# Mutational analysis of a nanobody designed against a PepSY domain-containing protein

## The starting design

The starting design was a 124-residue nanobody modelled against a PepSY domain-containing protein from Roseimicrobium.

Target sequence: MIGTPWKSVFALVVAGLSLCSVAKAQELKLNECPPAVQSTIQSNGQGGTLTELKLVDRDGGTFYVAEIGLPENRDMKLYIAPDGTLVRSRKEIDFRETPAKVRSTVLSLMPAGSTVTDVDVDTTEGVTIYVVEFKVSEQLERKITMNAEGAVMSEHDKTRRSK

Starting nanobody: QVQLVESGGGLVQAGGSLRLSCAASERSFSYYTMGWFRQAPGKEREFVAAISWNSGSTDYADSVKGRFTISRDNNKNTISLQMNSLKPEDTAVYYCAALDFPGPARNALLYQHWGQGTQVTVSS

Backbone model:
Amino acid sequence: MIGTPWKSVFALVVAGLSLCSVAKAQELKLNECPPAVQSTIQSNGQGGTLTELKLVDRDGGTFYVAEIGLPENRDMKLYIAPDGTLVRSRKEIDFRETPAKVRSTVLSLMPAGSTVTDVDVDTTEGVTIYVVEFKVSEQLERKITMNAEGAVMSEHDKTRRSK
Amino acid sequence: QVQLVESGGGLVQAGGSLRLSCAASERSFSYYTMGWFRQAPGKEREFVAAISWNSGSTDYADSVKGRFTISRDNNKNTISLQMNSLKPEDTAVYYCAALDFPGPARNALLYQHWGQGTQVTVSS
């Protein structure tokens, strides 16, 4: 039995006049994208494996999101305009891969004995930021957004429910 | 579940002024940038102005620079667009939008949340 049990339900994008937007997201194969989008995925894939590709339609326009599996069970998302322009990327990285000033800021804000749970680097229109999450307590995680100089740009707490 | 609501549109003579406002229905500190875009009939949505919520940094399209001023009121979760010296070319539906990135950004594709828009009509 050779199946591809896709849990995806493709919603058709209705090709009406400019005001018709029907679908939130639609899973695609690589060869179903414009050639420029395919080229951007290949150029920016960092040797990873394409694991998911979606066509997203929302009020700001239509774009493609490519999810790429990287070593150590990390992932990366590429946000690509139909003309192939890479408009945003977001990649999971190790905390030690962040700039030293980012690490210093996080360590100064972490309670003793706490652990970093997630680190992302986000590059949008040539500007790079770092998003670091860590446990404050068993019930509380903190998310800190910083520039490359370790300046805190936002801080947000969220509740953890179950272990 | 953030909703954005624009107000302040209307009909105005060329050379006149309008002030648009945009209110977020909930806390918006998880959205780092808010902006204004506009769309005239038959054209794509185009960037007008943006403001970074935390730093107050702004960016303007060249066509509105010097005439339009974006501002914020963090206490009320609102942004405003003061539009002076209006021209017939400024006629469009104006949209408020929000983006979870901390710097002003021009590309509409980046913005996650959008208001329903308010019509601005500038008669000659």
């Amino acid at each position: 039995m050779i199946g591809t049990p896709w849990k995806s339900v493709f919603a058709l994008v209705v090709a009406g006049l400019s005001l018709c937007s029907v679908a939130k997201a639609q899973e695609l194969k690589l060869n179903e994208c414009p050639p420029a989008v395919q080229s951007t995925i290949q150029s920016n894939g960092q040797g990873g494996t394409l694991t998911e590709l979606k066509l997203v339609d929302r009020d700001g326009g239509t774009f493609y999101v490519a999810e790429i599996g990287l070593p150590e069970n990390r992932d990366m998302k590429l946000y690509i305009a139909p003309d192939g322009t890479l408009v945003r990327s977001r990649k999971e990285i190790d905390f030690r891969e962040t700039p030293a000033k980012v690490r210093s800021t996080v360590l100064s804000l972490m309670p003793a004995g706490s652990t970093v749970t997630d680190v992302d680097v986000d590059t949008t229109e040539g500007v790079t930021i770092y998003v670091v999450e860590f446990k404050v307590s068993e019930q509380l995680e903190r998310k800190i957004t910083m520039n490359a100089e370790g300046a805190v740009m936002s801080e947000h707490d969220k509740t953890r429910r179950s272990k | 579940q953030v909703q954005l609501v624009e107000s302040g549109g209307g009909l105005v003579q060329a050379g006149g002024s309008l002030r648009l406002s945009c209110a977020a229905s909930e806390r918006s500190f998880s959205y780092y940038t808010m902006g204004w875009f506009r769309q005239a009939p038959g054209k794509e949505r185009e960037f007008v102005a943006a403001i970074s919520w935390n730093s107050g940094s702004t960016d303007y399209a060249d066509s509105v620079k010097g005439r339009f001023t974006i501002s914020r009121d963090n206490n009320k979760n609102t942004i405003s667009l003061q539009m002076n010296s209006l021209k017939p070319e400024d006629t469009a539906v104006y949209y408020c939008a929000a983006l979870d990135f901390p710097g002003p950004a021009r590309n509409a594709l980046l913005y996650q949340h959008w208001g329903q828009g308010t019509q601005v009509t500038v008669s000659s």

Residues are numbered sequentially along each chain, not by an antibody scheme. All structures and binding effects described here were computed, not measured.

The nanobody bound the modelled target mainly through CDR3. Its F101 and P102 lay on a patch formed by target D122, T124, V127, I129 and M153, while D100 made a salt bridge with target R88. Binder L109 rested against target G61, T62, F63 and A81, and L110 against V87, R88, T124 and E125. The CDR3 backbone hydrogen-bonded to target R58 and E125. Framework R45 and W114 met the target's D59–G60 loop, and Y32 (CDR1) and N54 (CDR2) reached target T145, M153 and S154.

Each trial mutated the working design, the best so far, and was compared with it.

## Trial 1: F101W/L110F/Y111E

In mutant F101W/L110F/Y111E, predicted target binding was greatly diminished. No reliable pose emerged. Two CDR3 side chains that lay against the target had been enlarged, and an acid introduced where the backbone bonded to target R58, but their effects could not be separated.

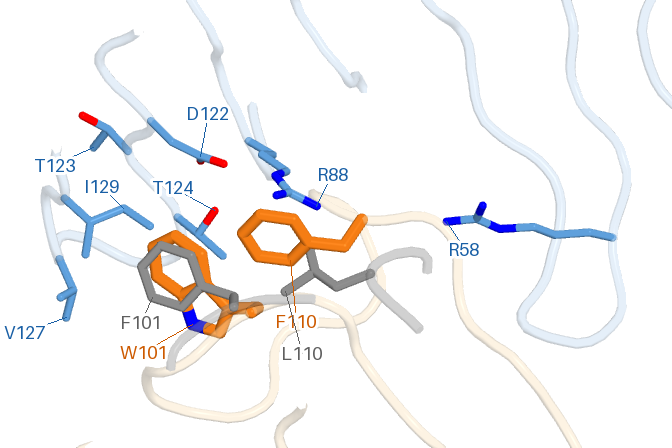
F101W and L110F overlaid on the earlier pose near target R88, D122, T124 and I129, with old side chains gray, new ones orange and target residues blue. In every panel, a dashed line is a polar contact in that particular model; the text follows the consensus of the predictions, so the two can differ.

## Trial 2: Q112D

The Q112D variant was predicted to bind far worse. In CDR3, Q112 had only grazed target R58 and R88. The aspartate formed a salt bridge with R58, but the one between binder D100 and target R88 disappeared. The added charge may have disturbed the arrangement around these arginines.

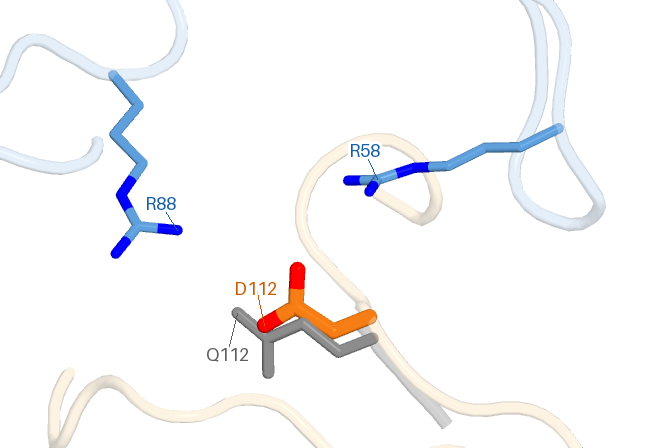
Q112D beside target R58 and R88.

## Trial 3: L109K

L109K was expected to weaken binding severely. The model could no longer place the nanobody with confidence. The leucine had occupied an uncharged site at target G61, T62, F63 and A81, which probably could not compensate a lysine for losing its surrounding water.

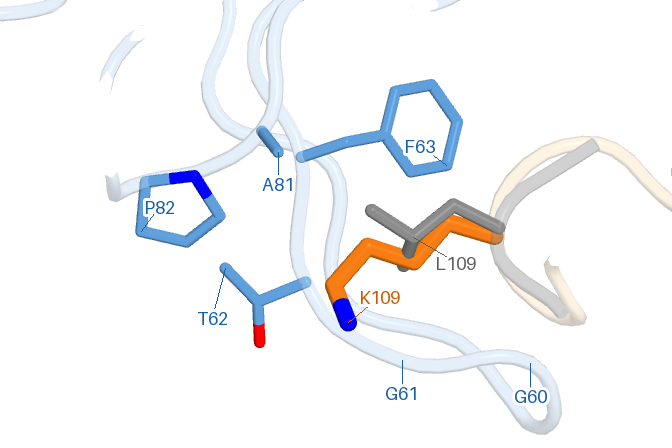
L109K near target G61, T62, F63 and A81.

## Trial 4: F101W/A108P/L109I

Per the model, F101W/A108P/L109I probably enhanced recognition of the target. Binder I109 exchanged target T62 for the more hydrophobic V87, and P108 kept the alanine's contact with G60, perhaps while stiffening CDR3. W101 retained target D122 and I129 but not T124 or V127. Binder L110 gained a backbone hydrogen bond to target R58, and D100 lost its salt bridge. This variant became the working design.

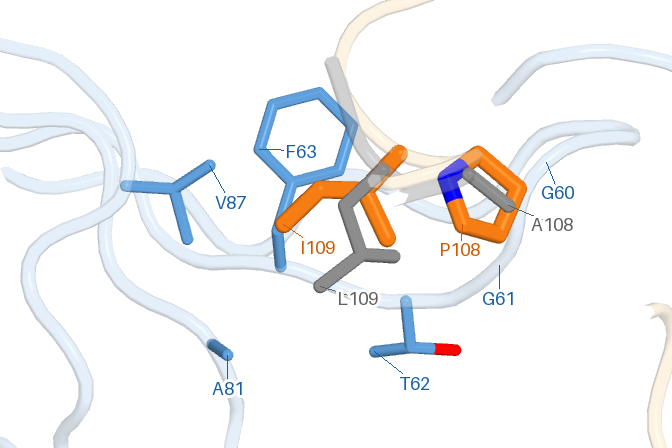
L109I and A108P against target G60, G61, F63, A81 and V87.

## Trial 5: Y31N/R106L/P108L

With Y31N/R106L/P108L engineered in, the nanobody was predicted to be a far looser partner. In CDR1, N31 only brushed target H156, against which the tyrosine had rested. L106 preserved the backbone bond to target E125 and L108 still touched G60, but binder I109 lost target G61. No single cause was isolated.

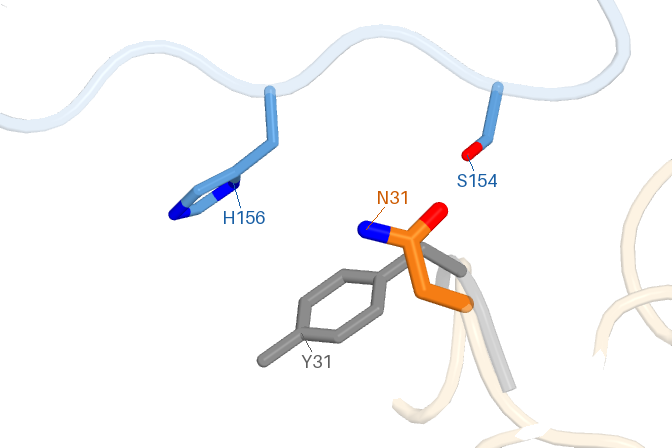
Y31N near target S154 and H156.

## Trial 6: I109Y/L110P/Y111V

Mutant I109Y/L110P/Y111V showed sharply diminished binding in the prediction. Its pose was unresolved. Binder I109 and L110 had both supplied hydrophobic contacts and backbone bonds to target R58. Tyrosine may have been too large, and proline cannot donate a backbone hydrogen bond.

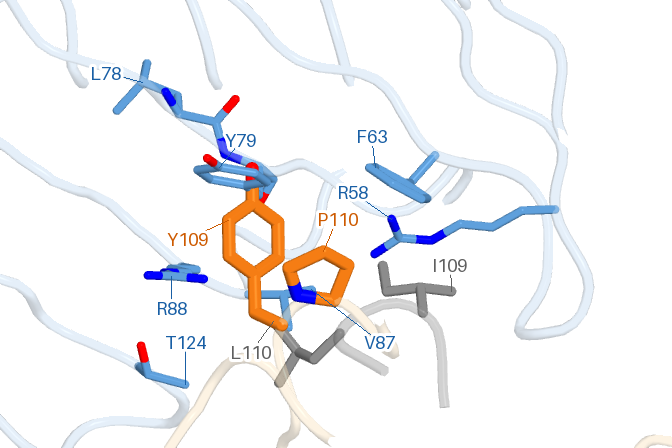
I109Y and L110P superimposed on the earlier pose near target R58, F63, V87 and R88.

## Trial 7: N54D/G103F/Q112D

The N54D/G103F/Q112D variant bound the target worse in the model. In CDR3, F103 added contacts with target V127 and M153 where glycine had made no stable ones, and D112 again paired with R58. However, binder L110 lost its backbone bond to R58, and D54 gave up the asparagine's faint contact with target M153 and S154. Q112D, unfavorable on its own earlier, was a plausible cause.

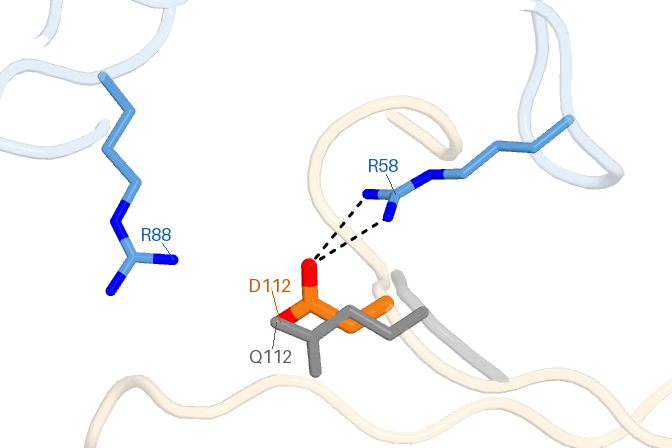
Q112D with target R58 and R88.

## Trial 8: P108L

P108L was expected to weaken binding greatly. Both side chains touched target G60. Binder W114 gained a hydrogen bond to the backbone of target D59, while I109 again lost G61. These small changes hardly explained the penalty; proline may have held CDR3 in a suitable shape. This mutation could also have accounted for trial 5.

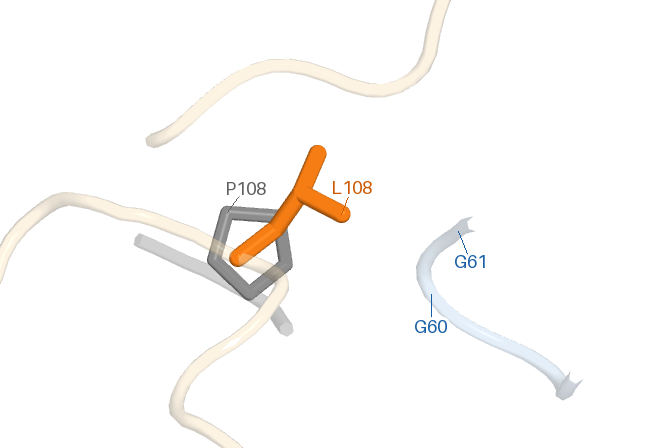
P108L beside target G60 and G61.

## Trial 9: P104I/R106Y/I109L

According to the model, P104I/R106Y/I109L probably impaired recognition severely. Position 104 remained marginal to target E125, and Y106 added side-chain contact with E125 while keeping the backbone bond. L109 regained target T62 but lost F63 and V87. Poorer hydrophobic packing, or removal of a proline or of the positive charge near E125, could have contributed.

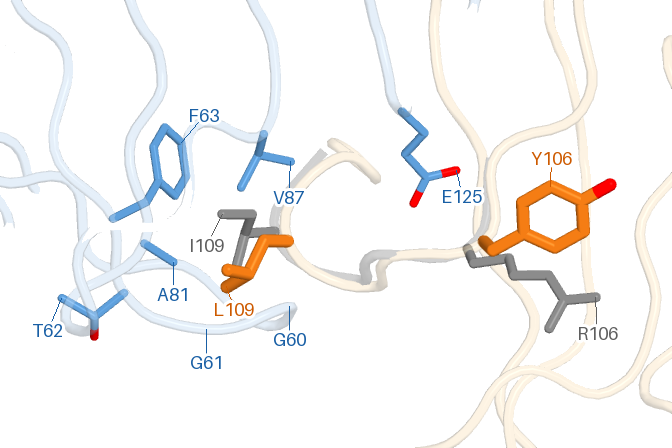
I109L and R106Y near target T62, F63, V87 and E125.

## Trial 10: L99M/N107L/L110G

Introducing L99M/N107L/L110G gave a much looser predicted partner. No dependable pose was found. Binder L99 had scarcely reached target R88, and N107 had bonded to E125 through its backbone. L110G was the likeliest culprit, since it removed the side chain lying against target V87, R88, T124 and E125.

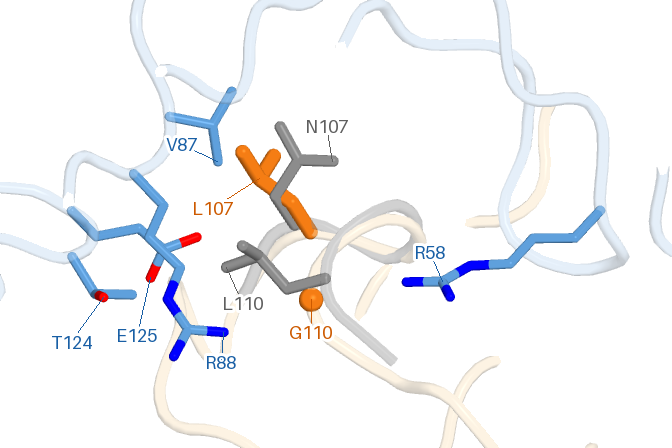
L110G and N107L overlaid on the earlier pose near target V87, R88, T124 and E125.

## Trial 11: Y31M/P108D/I109F

For mutant Y31M/P108D/I109F, computed binding was strongly diminished. The placement of the nanobody became uncertain. Besides replacing the tyrosine that touched target H156, the variant exchanged the proline at target G60 for an acid and, like trial 6, put a possibly oversized ring into the site beside F63.

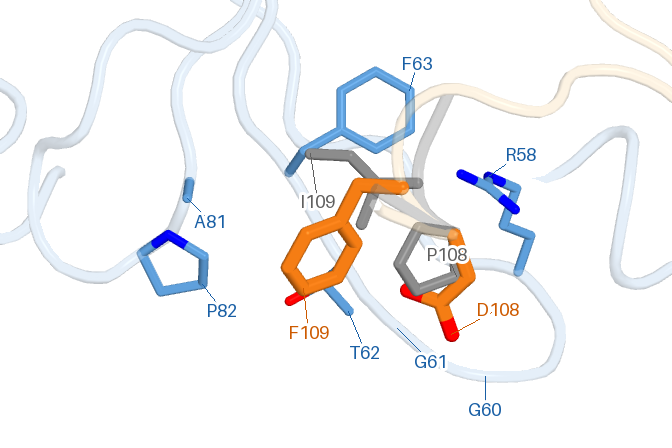
I109F and P108D near target G60, G61, F63 and A81.

## Trial 12: P102Q/L110S/Y111S

The P102Q/L110S/Y111S variant was predicted to bind much worse. It had no well-defined pose. Polar side chains replaced the nonpolar ones covering target I129 (binder P102) and V87 (binder L110), which probably cost hydrophobic burial. Y111 had made only slight contact with target R58.

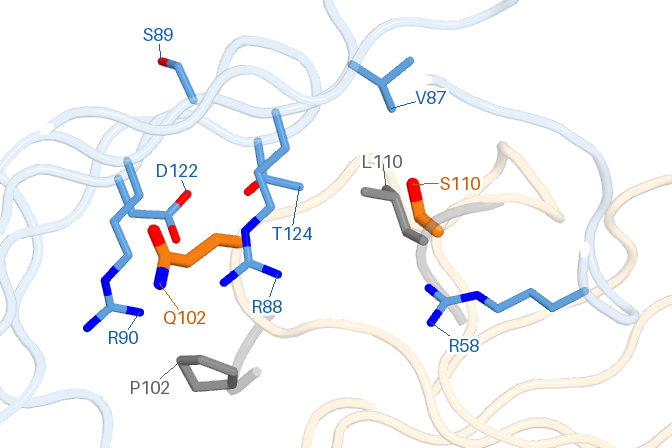
P102Q and L110S superimposed on the earlier pose near target V87, R88, D122 and T124.

## Trial 13: Y31K/N54L/L110H

Y31K/N54L/L110H was expected to weaken binding substantially. L54 gained packing against target M153 and S154, and binder P104 reached V127, but K31 only skimmed H156. H110 kept target V87 and T124 while losing R88, E125 and the bond to R58. Binder P102, R106 and I109 also lost contacts, suggesting that CDR3 sat less well around the more polar histidine.

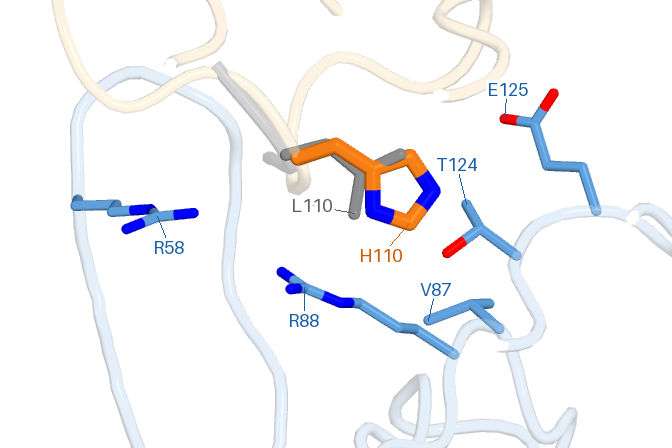
L110H among target R58, V87, R88, T124 and E125.

## Trial 14: W101F

Per the model, W101F probably enhanced recognition. The restored phenylalanine recovered target T124 and V127 while keeping D122 and I129, although binder L110 lost its backbone bond to R58. The smaller ring apparently fitted better, which implied that the gain in trial 4 came from A108P, L109I or both. This variant became the working design.

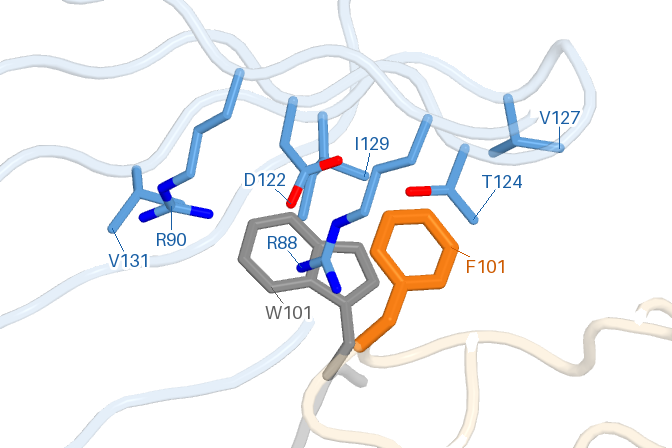
W101F against target D122, T124, V127 and I129.

## Trial 15: Y31S/N107G/Y111K

With Y31S/N107G/Y111K built in, the nanobody was a far looser partner in the prediction. No convincing pose remained. Both tyrosines had been peripheral, so lost contacts explained little. Glycine may have loosened the backbone that bonded to target E125, and K111 may have been repelled by target R58.

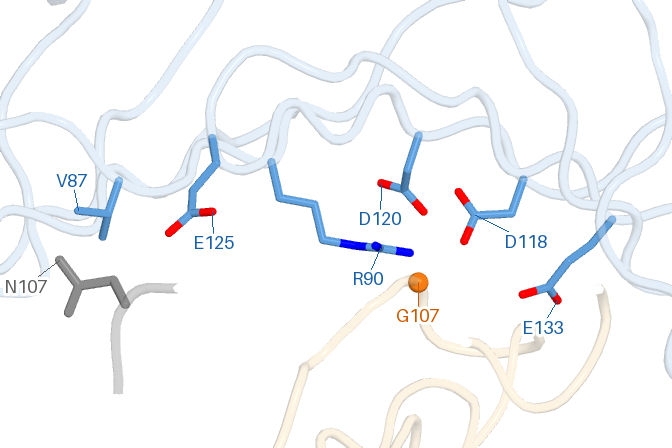
N107G overlaid on the earlier pose near target V87, R90 and E125.

## Trial 16: Y31L/F101L/I109L

In mutant Y31L/F101L/I109L, modelled binding was greatly diminished. L31 gained contact with target S154, but L101 touched R88 and D122 and left T124, V127 and I129. Binder D100 lost a backbone bond to target R88, and L109 again exchanged V87 for T62. Leucine seemed unable to span the patch that F101 had covered.

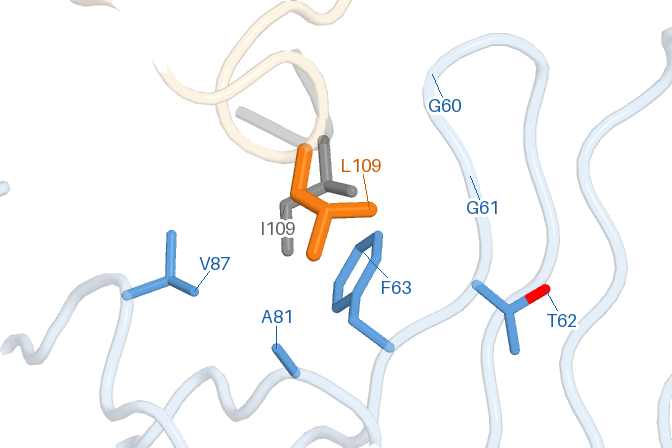
I109L near target T62, F63, A81 and V87.

## Trial 17: Y31F/P102T/L110F

The Y31F/P102T/L110F variant was computed to bind far worse. Its pose could not be established. Y31 had been marginal, whereas P102 had lain against target I129, T145 and M153. L110F also accompanied the loss of pose in trial 1, suggesting crowding between target V87 and T124, although it was never tested alone.

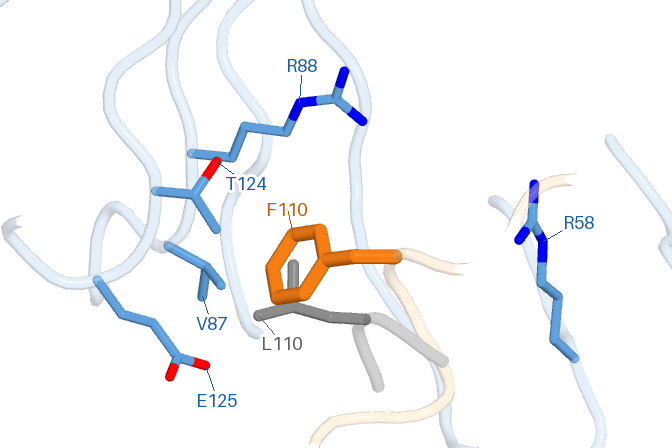
L110F near target V87, R88, T124 and E125.

## Trial 18: Y31D/G103F/I109V

Y31D/G103F/I109V was expected to improve binding. D31 hydrogen-bonded to target S154 and H156, which the tyrosine had only grazed. F103 covered target V127, I129 and M153, although binder P102 lost T145. V109 gave up target A81 and V87, kept G61, F63 and the bond to R58, and added a backbone-to-backbone hydrogen bond with G60, perhaps because its smaller size allowed a closer approach. The mutations were carried forward together, their individual contributions unresolved.

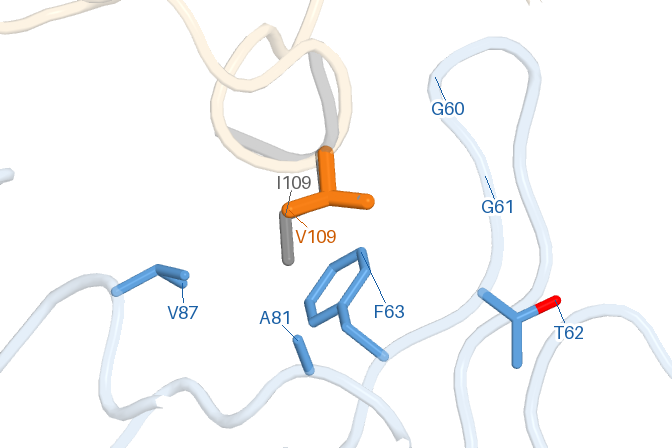
I109V near target G60, G61, F63 and V87.

## The final design

The variant from trial 18 was the best overall. It differed from the start by Y31D/G103F/A108P/L109V, had a confidently modelled interface and was predicted to bind far better.

Final nanobody: QVQLVESGGGLVQAGGSLRLSCAASERSFSDYTMGWFRQAPGKEREFVAAISWNSGSTDYADSVKGRFTISRDNNKNTISLQMNSLKPEDTAVYYCAALDFPFPARNPVLYQHWGQGTQVTVSS

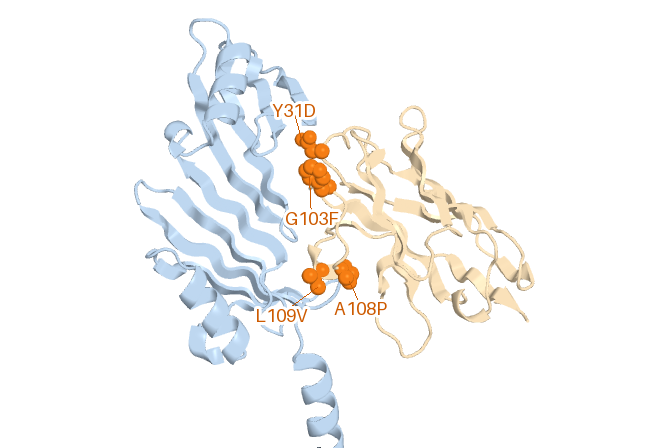
The final complex, with the target pale blue, the binder pale orange and side chains differing from the start as orange spheres.

## What the predictions favored

The predictions favored an interface carried by two stretches of CDR3. In the first, binder F101, P102 and F103 covered the hydrophobic patch around target V127, I129 and M153. Phenylalanine at 101 outperformed tryptophan directly, while the support for P102 and F103 came only from combined mutations.

The second stretch called for proline at 108 against target G60, a compact β-branched side chain (valine or isoleucine) at 109 beside G61 and F63, and leucine at 110 between V87 and T124. Every variant that replaced L110 fared far worse, though each carried other mutations.

Polar contacts framed this core. The CDR3 backbone bonded to target R58, G60 and E125, binder D100 paired with R88, and binder S30 and D31 bonded to H156, with D31 also reaching S154. Framework R45 and W114 held the target's D59–G60 loop.

The clearest choices to avoid were lysine at 109, leucine at 108 and aspartate at 112, despite its salt bridge. Aromatic residues at 109 or 110 and polar ones at 102 or 110 were also disfavored, on less direct evidence.